Designing a nanobody against ribosomal protein bS16

The starting design is a 122-residue nanobody, and the model finds no convincing way to seat it on its target, the small ribosomal subunit protein bS16 from Enterobacterales. All the structures and outcomes described here are computed, and none comes from an experiment.

Target sequence: MVRIRLALYGTKKRPFYKMVVADSRFSRDGRFIEKLGHFNPVSKCQNSTLKLNLNRIEYWQGKGAQISKRSQKLIKLFNKKEDTV

Starting design: QVQLQESGGGLVQAGGSLRLSCAASGTSVSESVSGWYRQAPGKERELVASITSLGRTKYADSVKGRFTISRDNAKNTVYLQMNSLKPEDTAVYYCAVRELELYLGYLPEPYWGQGTQVTVSS

A model of the two together, with the target as the first chain:
């Protein structure tokens, strides 16, 4: 089974996340099949950023990938902003 | 550096067709929202057509059924097919591309091309 989830690459004080699709049997922060975007929460040293590849997310959803709750929230937020040029 | 290069404008008789192209570099149209605006002399710039990263399109009422926006992700290019052209379509047409990366919850301002003139004669 494949799952869309966040993988931590920063520290607890300065988190940096990649949104990835991975086999659910892999370790949460280990191997993954494809990077789908990134999420950098706000910190003292950086502004919050969020970028997602909606086309690849839609592709993996069509292949039956499950989506973690945190990933669902970020995807929903990102979708609300995609409506005008 | 992002550059948008428009082409395909010109002079055409009413009822004719033109195809505008917008070749992008330094950004990906497949991960962006792209569109065409136009500005006639003495008027404000108006949205003509847009296409989202998922391929959803929107059109101004004045061009529905006559214009079609599309893109070729492999060529990183956005197109505007303009059919059944009318004198009132005469304007400078601008390509716009907005990257989908949120900063503090907001999208950045779009990049703009330099414009291509479309003139429709009677």
């Amino acid at each position: 089974m494949v799952r869309i989830r966040l993988a931590l690459y920063g520290t607890k004080k300065r988190p940096f996340y990649k949104m990835v699709v991975a086999d659910s049997r892999f370790s949460r922060d280990g191997r993954f099949i494809e990077k789908l975007g990134h999420f950098n929460p706000v910190s003292k040293c950086q502004n919050s950023t969020l970028k997602l590849n909606l086309n690849r997310i839609e592709y993996w959803q069509g292949k039956g990938a499950q989506i973690s709750k945190r990933s669902q929230k970020l995807i929903k937020l990102f979708n609300k902003k995609e409506d005008t040029v | 550096q992002v550059q948008l290069q428009e082409s395909g404008g010109g002079l055409v008789q009413a009822g004719g067709s033109l195809r505008l192209s917008c070749a992008a570099s330094g950004t990906s149209v497949s991960e962006s929202v792209s569109g065409w605006y136009r500005q006639a002399p003495g008027k404000e710039r108006e949205l003509v057509a847009s296409i989202t990263s998922l391929g959803r399109t929107k059109y101004a009422d004045s061009v529905k059924g006559r214009f079609t926006i599309s893109r070729d992700n492999a060529k990183n290019t956005v197109y505007l097919q303009m059919n059944s052209l009318k004198p009132e379509d005469t304007a400078v047409y601008y390509c716009a591309v907005r990257e989908l990366e949120l900063y503090l919850g907001y999208l950045p301002e779009p990049y703009w091309g330099q414009g291509t003139q479309v003139t429709v004669s009677s």

Residues are numbered sequentially along each chain, not by an antibody scheme. Each round makes one or more replacements in the nanobody and compares the result with the running best, which at first is the starting design.

Round 1. Leu102 in CDR3 is changed to Ile. With the nanobody unplaced, the leucine has no contacts that can be assigned. The replacement is predicted to be deleterious, and the starting design stays. The variant has no dependable position either, so contacts cannot explain the difference.

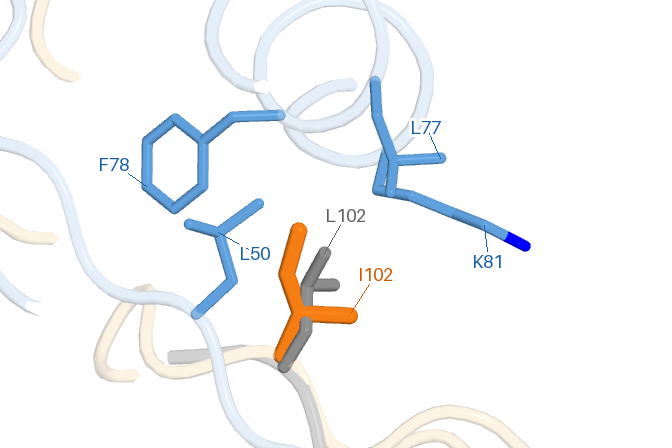
Leu102 to Ile with target Leu50, Leu77, Phe78 and Lys81; in the close-ups, the old side chain is gray, the new one orange and the target's residues blue. Only one of the repeated predictions is pictured each time, with dashes for its possible hydrogen bonds; a bond that most other predictions lack is treated as absent in the text.

Round 2. Ser34 in CDR1, likewise without known contacts, is changed to Phe. By the model, this variant is more likely to bind, and it becomes the running best. The nanobody now takes up a recognizable position, yet Phe34 makes no consistent contact with the target. The ring may act indirectly, perhaps by supporting the neighboring loops.

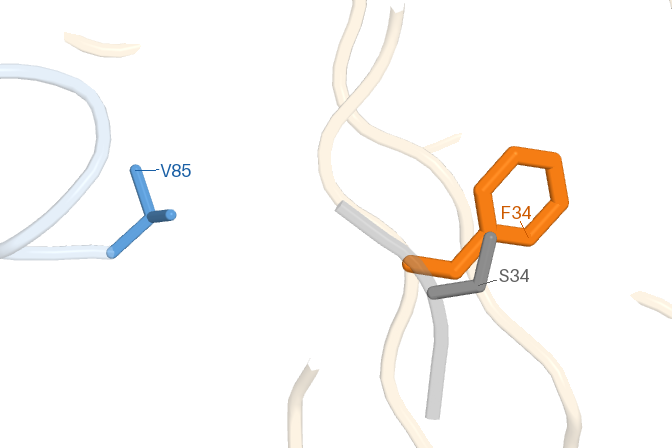
Ser34 to Phe, shown with target Val85.

Round 3. Thr52 in CDR2, which rests against target Glu82, is changed to Ser. The result is a large predicted loss, so Thr52 stays. The model can no longer place the nanobody reliably. Serine keeps the hydroxyl but lacks threonine's methyl group, which suggests that the methyl helps to fill the space beside Glu82 or to hold the loop's shape.

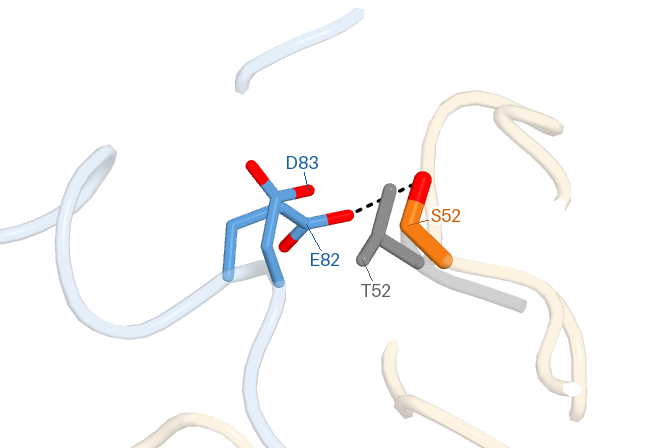
Thr52 to Ser, shown with target Glu82 and Asp83.

Round 4. Two CDR3 replacements come together, Leu100 to Asn and Tyr103 to Leu. Leu100 lies against target Phe78 and Glu82, and Tyr103 against target Ser43 and Thr49. The pair is predicted to be very harmful and is discarded. No clear binding position survives, and the damage cannot be assigned to either replacement alone.

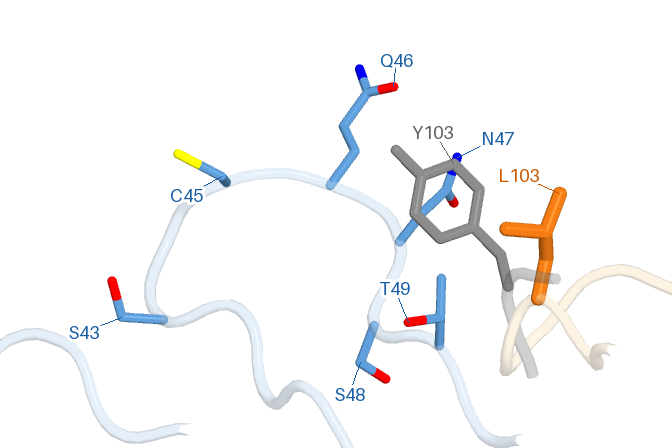
Tyr103 to Leu, shown with target Ser43 and the stretch from Cys45 to Thr49.

Round 5. Arg98 in CDR3 is changed to Phe. The arginine leans on Val85, the target's last residue. This replacement is predicted to be beneficial and is carried forward. Phe98 touches the same valine, so the partner is unchanged. A flat, rigid ring probably offers that nonpolar side chain a better surface than a flexible, charged arginine does.

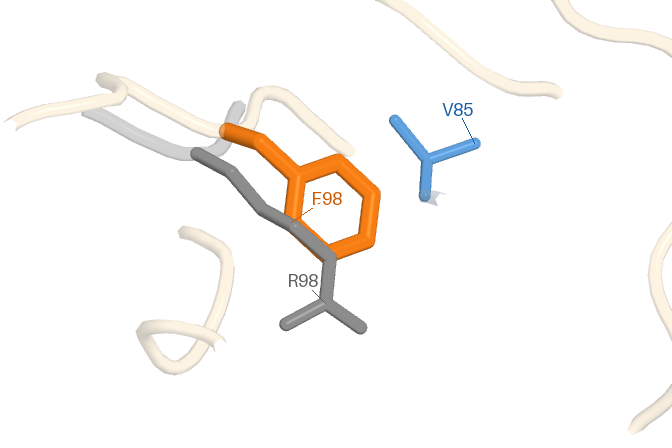
Arg98 to Phe, shown with target Val85.

Round 6. Leu102 to Ile is tried again, now in a design with Phe34 and Phe98. Here the leucine makes a backbone-to-backbone hydrogen bond with target Leu50 and nestles among target Leu50, Leu77, Phe78 and Lys81. The replacement is predicted to be neutral, and the running best is unchanged. Ile102 keeps the hydrogen bond and the packing on Phe78 and Lys81, but not the packing on the two leucines. The retained contacts apparently suffice in this setting.

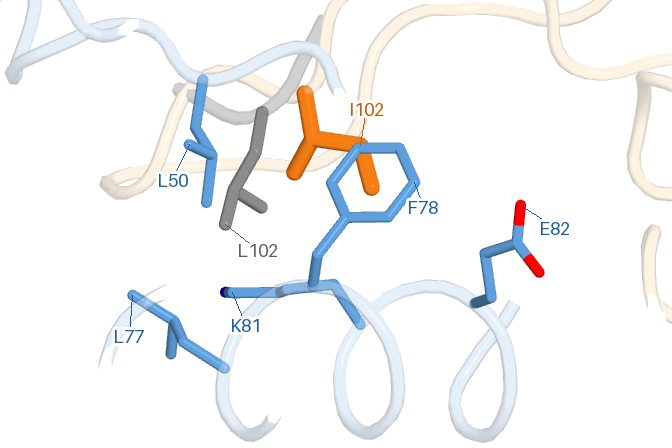
Leu102 to Ile, shown with target Leu50, Leu77, Phe78, Lys81 and Glu82.

Round 7. Leu100 is changed to Thr and Tyr103 to Arg. Beforehand, Leu100 sits against target Phe78 and Glu82, while Tyr103 covers target Asn47 and Thr49. Together they give a predicted gain, and both enter the running best. Thr100 only grazes target Leu50, Lys51 and Phe78, and Arg103 only brushes target Ser48 and Thr49. These lighter contacts do not account for the improvement, and neither replacement can claim it alone.

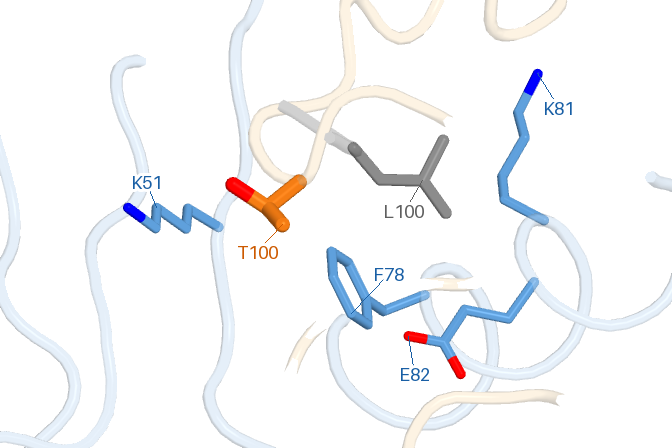
Leu100 to Thr, shown with target Lys51, Phe78, Lys81 and Glu82.

Round 8. Phe98 is changed to Lys and Thr100 to Ile. The ring rests on target Val85, and the threonine lightly touches target Leu50, Lys51 and Phe78. The model rates this variant much less likely to bind, so neither replacement is kept. The nanobody loses its defined position. Removing the ring that helped in round 5 is a plausible cause, but Ile100 may contribute too.

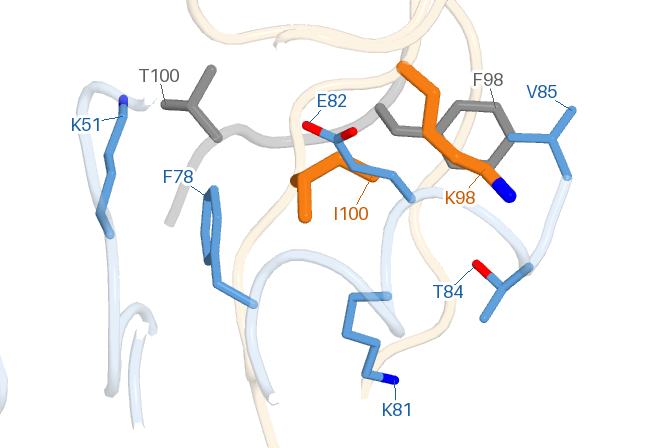
Phe98 to Lys and Thr100 to Ile, shown with target Lys51, Phe78, Lys81, Glu82, Thr84 and Val85.

Round 9. Ser53 in CDR2 is changed to Arg. The serine hydrogen-bonds to target Glu82, and backbone hydrogen bonds link it to both Glu82 and Asn55. A predicted loss follows, and Ser53 stays. Arg53 forms a salt bridge with Glu82, keeps the backbone bond to it and packs on it and Phe78, but the bond to Asn55 disappears. Elsewhere, nanobody Gly105 gains a backbone bond with target Gln46, while nanobody Tyr106 stops packing on target Asn47. The salt bridge seems a poor exchange for serine's compact hydrogen bonding.

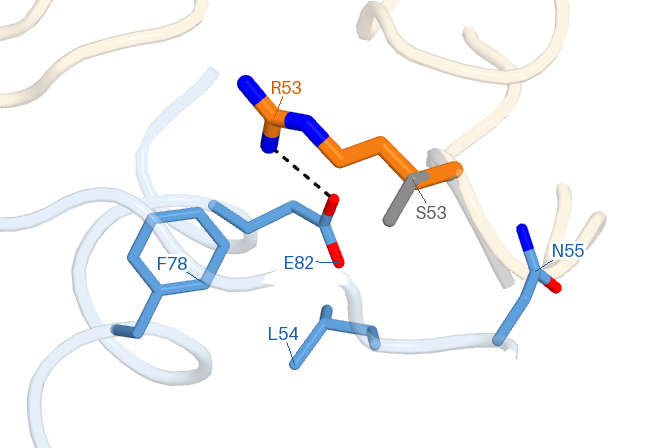
Ser53 to Arg, shown with target Leu54, Asn55, Phe78 and Glu82.

Round 10. Thr100, in glancing contact with target Leu50, Lys51 and Phe78, is changed to Asp. This is predicted to be strongly deleterious, and the threonine is retained. The model finds no settled position for the variant. Although Lys51 is nearby, a carboxylate probably sits badly beside nonpolar Leu50 and Phe78 and close to acidic Glu82.

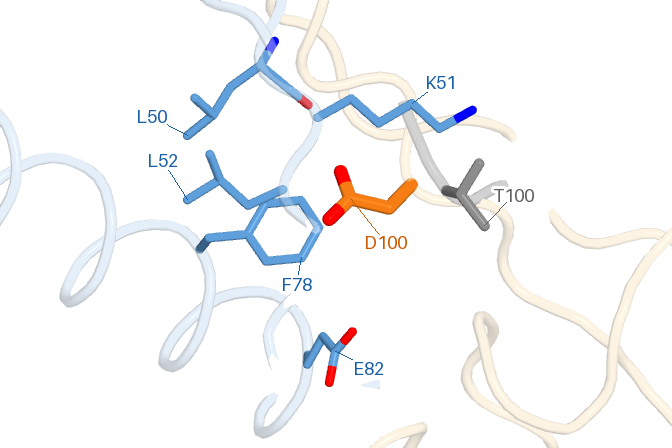
Thr100 to Asp, with the variant laid onto the earlier design's pose beside target Leu50, Lys51, Leu52, Phe78 and Glu82.

Round 11. The nanobody's Leu54, in CDR2, is changed to Pro. It lies on a target helix, against the target's own Leu54, Asn55 and Glu58. The replacement is predicted to be harmful and is dropped. Pro54 reaches only the target leucine. Its short ring covers less of the helix and may also constrain the loop's backbone.

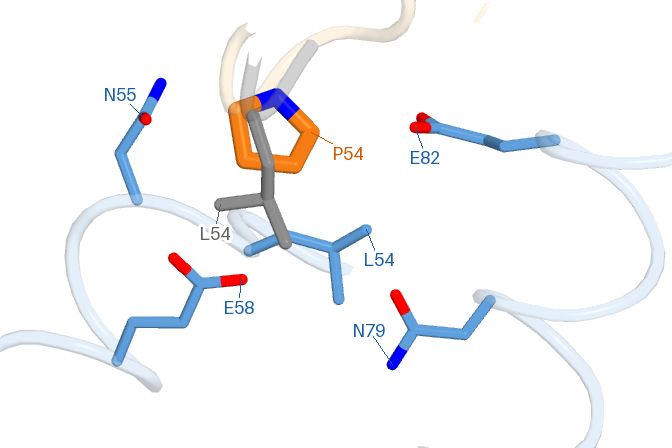
Nanobody Leu54 to Pro, shown with target Leu54, Asn55, Glu58, Asn79 and Glu82.

Round 12. Glu101 in CDR3 is changed to Asp. The glutamate hydrogen-bonds to target His38 and Thr49 and lies against Thr49 and Lys51, all in strands. The predicted loss is large, so Glu101 remains. The nanobody adopts a different position, in which Asp101 just grazes target Ser48. Since the charge is the same, reach is the likely issue: aspartate is shorter by one methylene group.

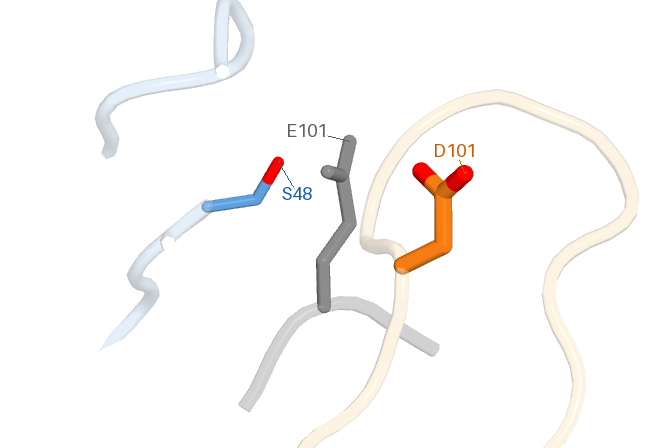
Glu101 to Asp, with the old binder laid onto the new pose beside target Ser48.

Round 13. Arg56 in CDR2 is changed to Ala. The arginine makes a hydrogen bond to target Asn79 and a salt bridge with target Asp83. By the model, the variant is less likely to bind, and it is set aside. Ala56 has no lasting contact with the target, and losing those polar links to the helix probably explains the result.

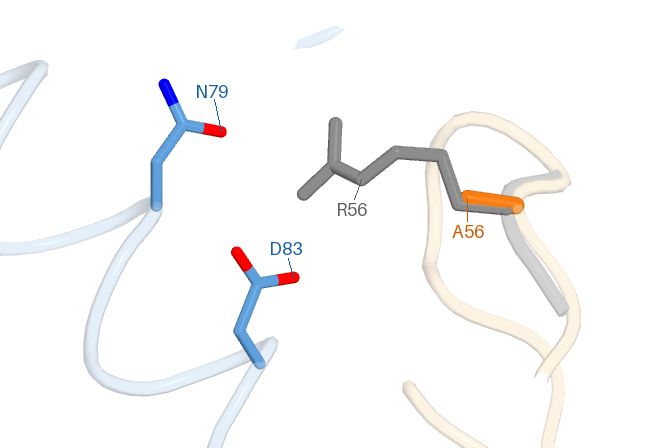
Arg56 to Ala, shown with target Asn79 and Asp83.

Round 14. Phe98, lying against target Val85, is changed to Leu. The model predicts a large loss, and the phenylalanine stays. Leu98 still touches Val85, so the contact alone does not explain the difference. Taken with round 5, this suggests that the ring's size or flat shape matters more than nonpolar character as such.

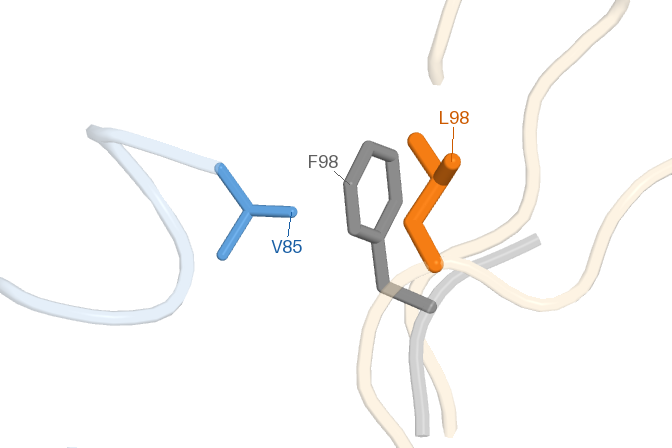
Phe98 to Leu, shown with target Val85.

Round 15. Nanobody Leu54, which covers target Leu54, Asn55 and Glu58, is changed to Phe. The replacement is predicted to be deleterious and is not kept. Phe54 meets the same residues, and, as in round 9, nanobody Gly105 gains its backbone bond with target Gln46 while Tyr106 loses its packing on target Asn47. The contacts offer no clear cause, though the larger ring may fit the helix surface less well.

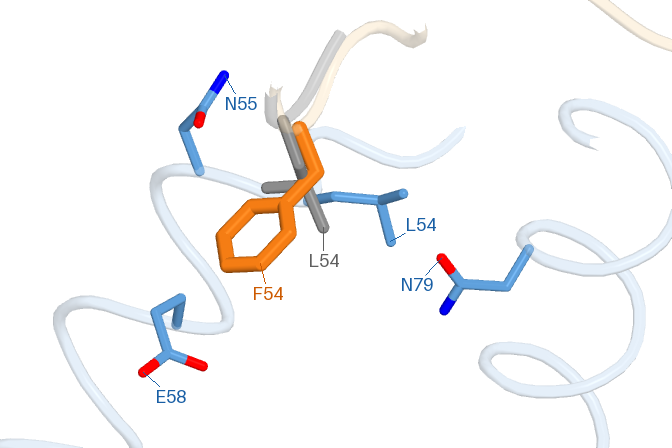
Nanobody Leu54 to Phe, shown with target Leu54, Asn55, Glu58 and Asn79.

Round 16. Ser53, hydrogen-bonded to target Asn55 and Glu82, is changed to Ala. This small alteration is predicted to be very harmful, and the running best stands. Ala53 keeps the backbone bond to Asn55 but loses all hydrogen bonding to Glu82. The serine hydroxyl therefore appears to anchor the loop there, a role that arginine's salt bridge in round 9 may have partly filled.

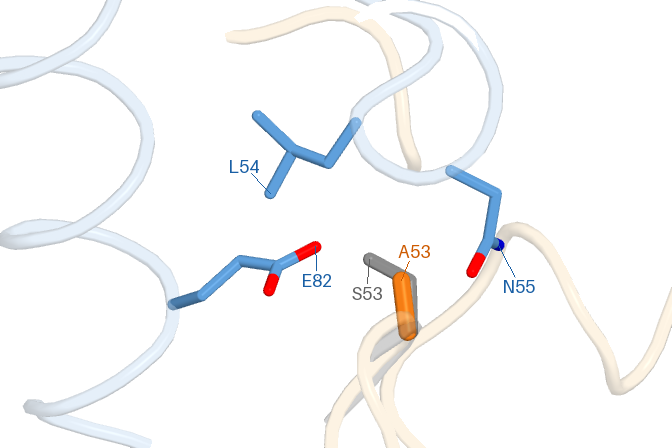
Ser53 to Ala, shown with target Leu54, Asn55 and Glu82.

Round 17. Nanobody Ser53 is changed to Asp and Leu54 to Ser. The serine bonds to target Asn55 and Glu82, and the leucine rests on target Leu54, Asn55 and Glu58. The variant is far less likely to bind, by the model, and is discarded. It has no reliable position on the target. Asp53 could repel Glu82 and Ser54 could give up nonpolar packing, but the two effects cannot be separated.

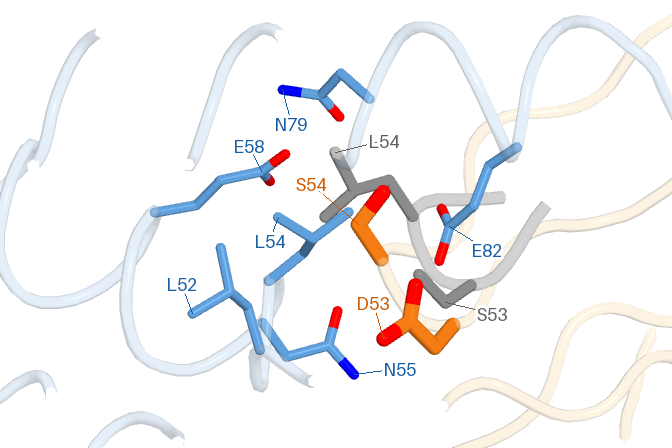
Nanobody Ser53 to Asp and Leu54 to Ser, shown with target Leu52, Leu54, Asn55, Glu58, Asn79 and Glu82.

Round 18. Glu31 in CDR1 is changed to Lys, together with Leu102 to Ile. Glu31 skims target Asn53. Leu102 has its backbone bond with target Leu50 and now packs on target Phe78 and Lys81. The pair is predicted to be helpful and becomes the running best. Lys31 still only skims Asn53, while Ile102 keeps the leucine's contacts and adds packing on Leu50. Nanobody Arg103 gains a hydrogen bond to target Asn47, Gly105 gains its backbone bond with target Gln46, and Tyr106 stops packing on Asn47. Those last two shifts also accompanied the predicted losses of rounds 9 and 15, so they are unlikely to be the explanation. Ile102 alone did not help earlier, which hints at a role for Lys31, but the surrounding design has changed and the credit remains uncertain.

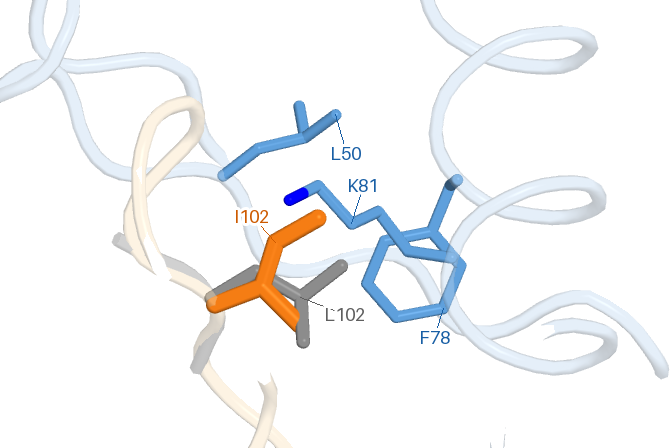
Leu102 to Ile, shown with target Leu50, Phe78 and Lys81.

Round 19. Arg56, linked to target Asn79 and Asp83, is changed to Phe. The outcome is a large predicted loss, and Arg56 is kept. The model cannot seat this variant with any certainty. Like alanine, phenylalanine supplies neither the hydrogen bond nor the salt bridge, and its bulky nonpolar ring may be a further burden beside these polar residues.

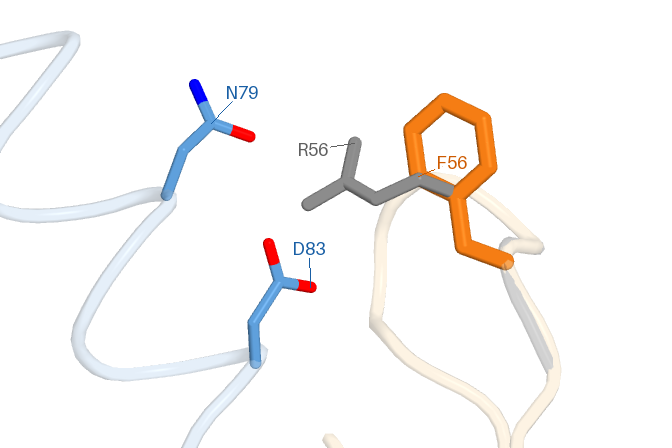
Arg56 to Phe, with the variant laid onto the earlier design's pose beside target Asn79 and Asp83.

The best design overall comes from round 18 and differs from the start by Lys31, Phe34, Phe98, Thr100, Ile102 and Arg103. By the model, it is far more likely to bind than the starting design, and its interface is predicted with confidence.

Final design: QVQLQESGGGLVQAGGSLRLSCAASGTSVSKSVFGWYRQAPGKERELVASITSLGRTKYADSVKGRFTISRDNAKNTVYLQMNSLKPEDTAVYYCAVFETEIRLGYLPEPYWGQGTQVTVSS

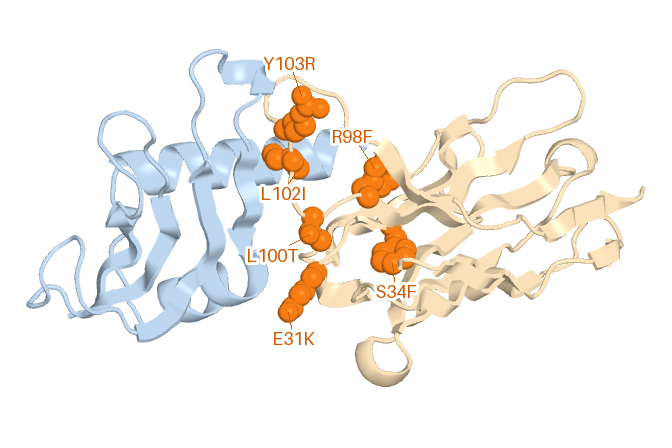
The whole final complex, with the target pale blue, the binder pale orange and the side chains that differ from the start as orange spheres.

The predictions favor a binder whose CDR3 runs along the target from Gln46 to Lys51. Nanobody Ile102, Leu104 and Gly105 pair backbone to backbone with target Leu50, Ser48 and Gln46, respectively. Branched nonpolar side chains at 102 and 104 cover the patch formed by target Leu50, Leu77, Phe78 and Lys81. Position 101 favors glutamate, long enough to reach target His38 and Thr49, while nanobody Arg103 and Tyr106 hydrogen-bond to target Asn47.

On the target's helices, the predictions favor the original CDR2: threonine at 52 and a small hydroxyl side chain at 53 for target Glu82, leucine at 54 against target Leu54, Asn55 and Glu58, and arginine at 56 for target Asn79 and Asp83. Nanobody Ser30, Val33 and Lys58 add contacts, though they were never varied. Phenylalanine is favored at 98, against target Val85, and at 34, where it seems to act indirectly.

By the model, the things to avoid are shortening the side chains at 52 or 101, removing the hydroxyl at 53, putting proline or phenylalanine at 54, making 56 nonpolar, trading the ring at 98 for leucine, and placing aspartate at 100.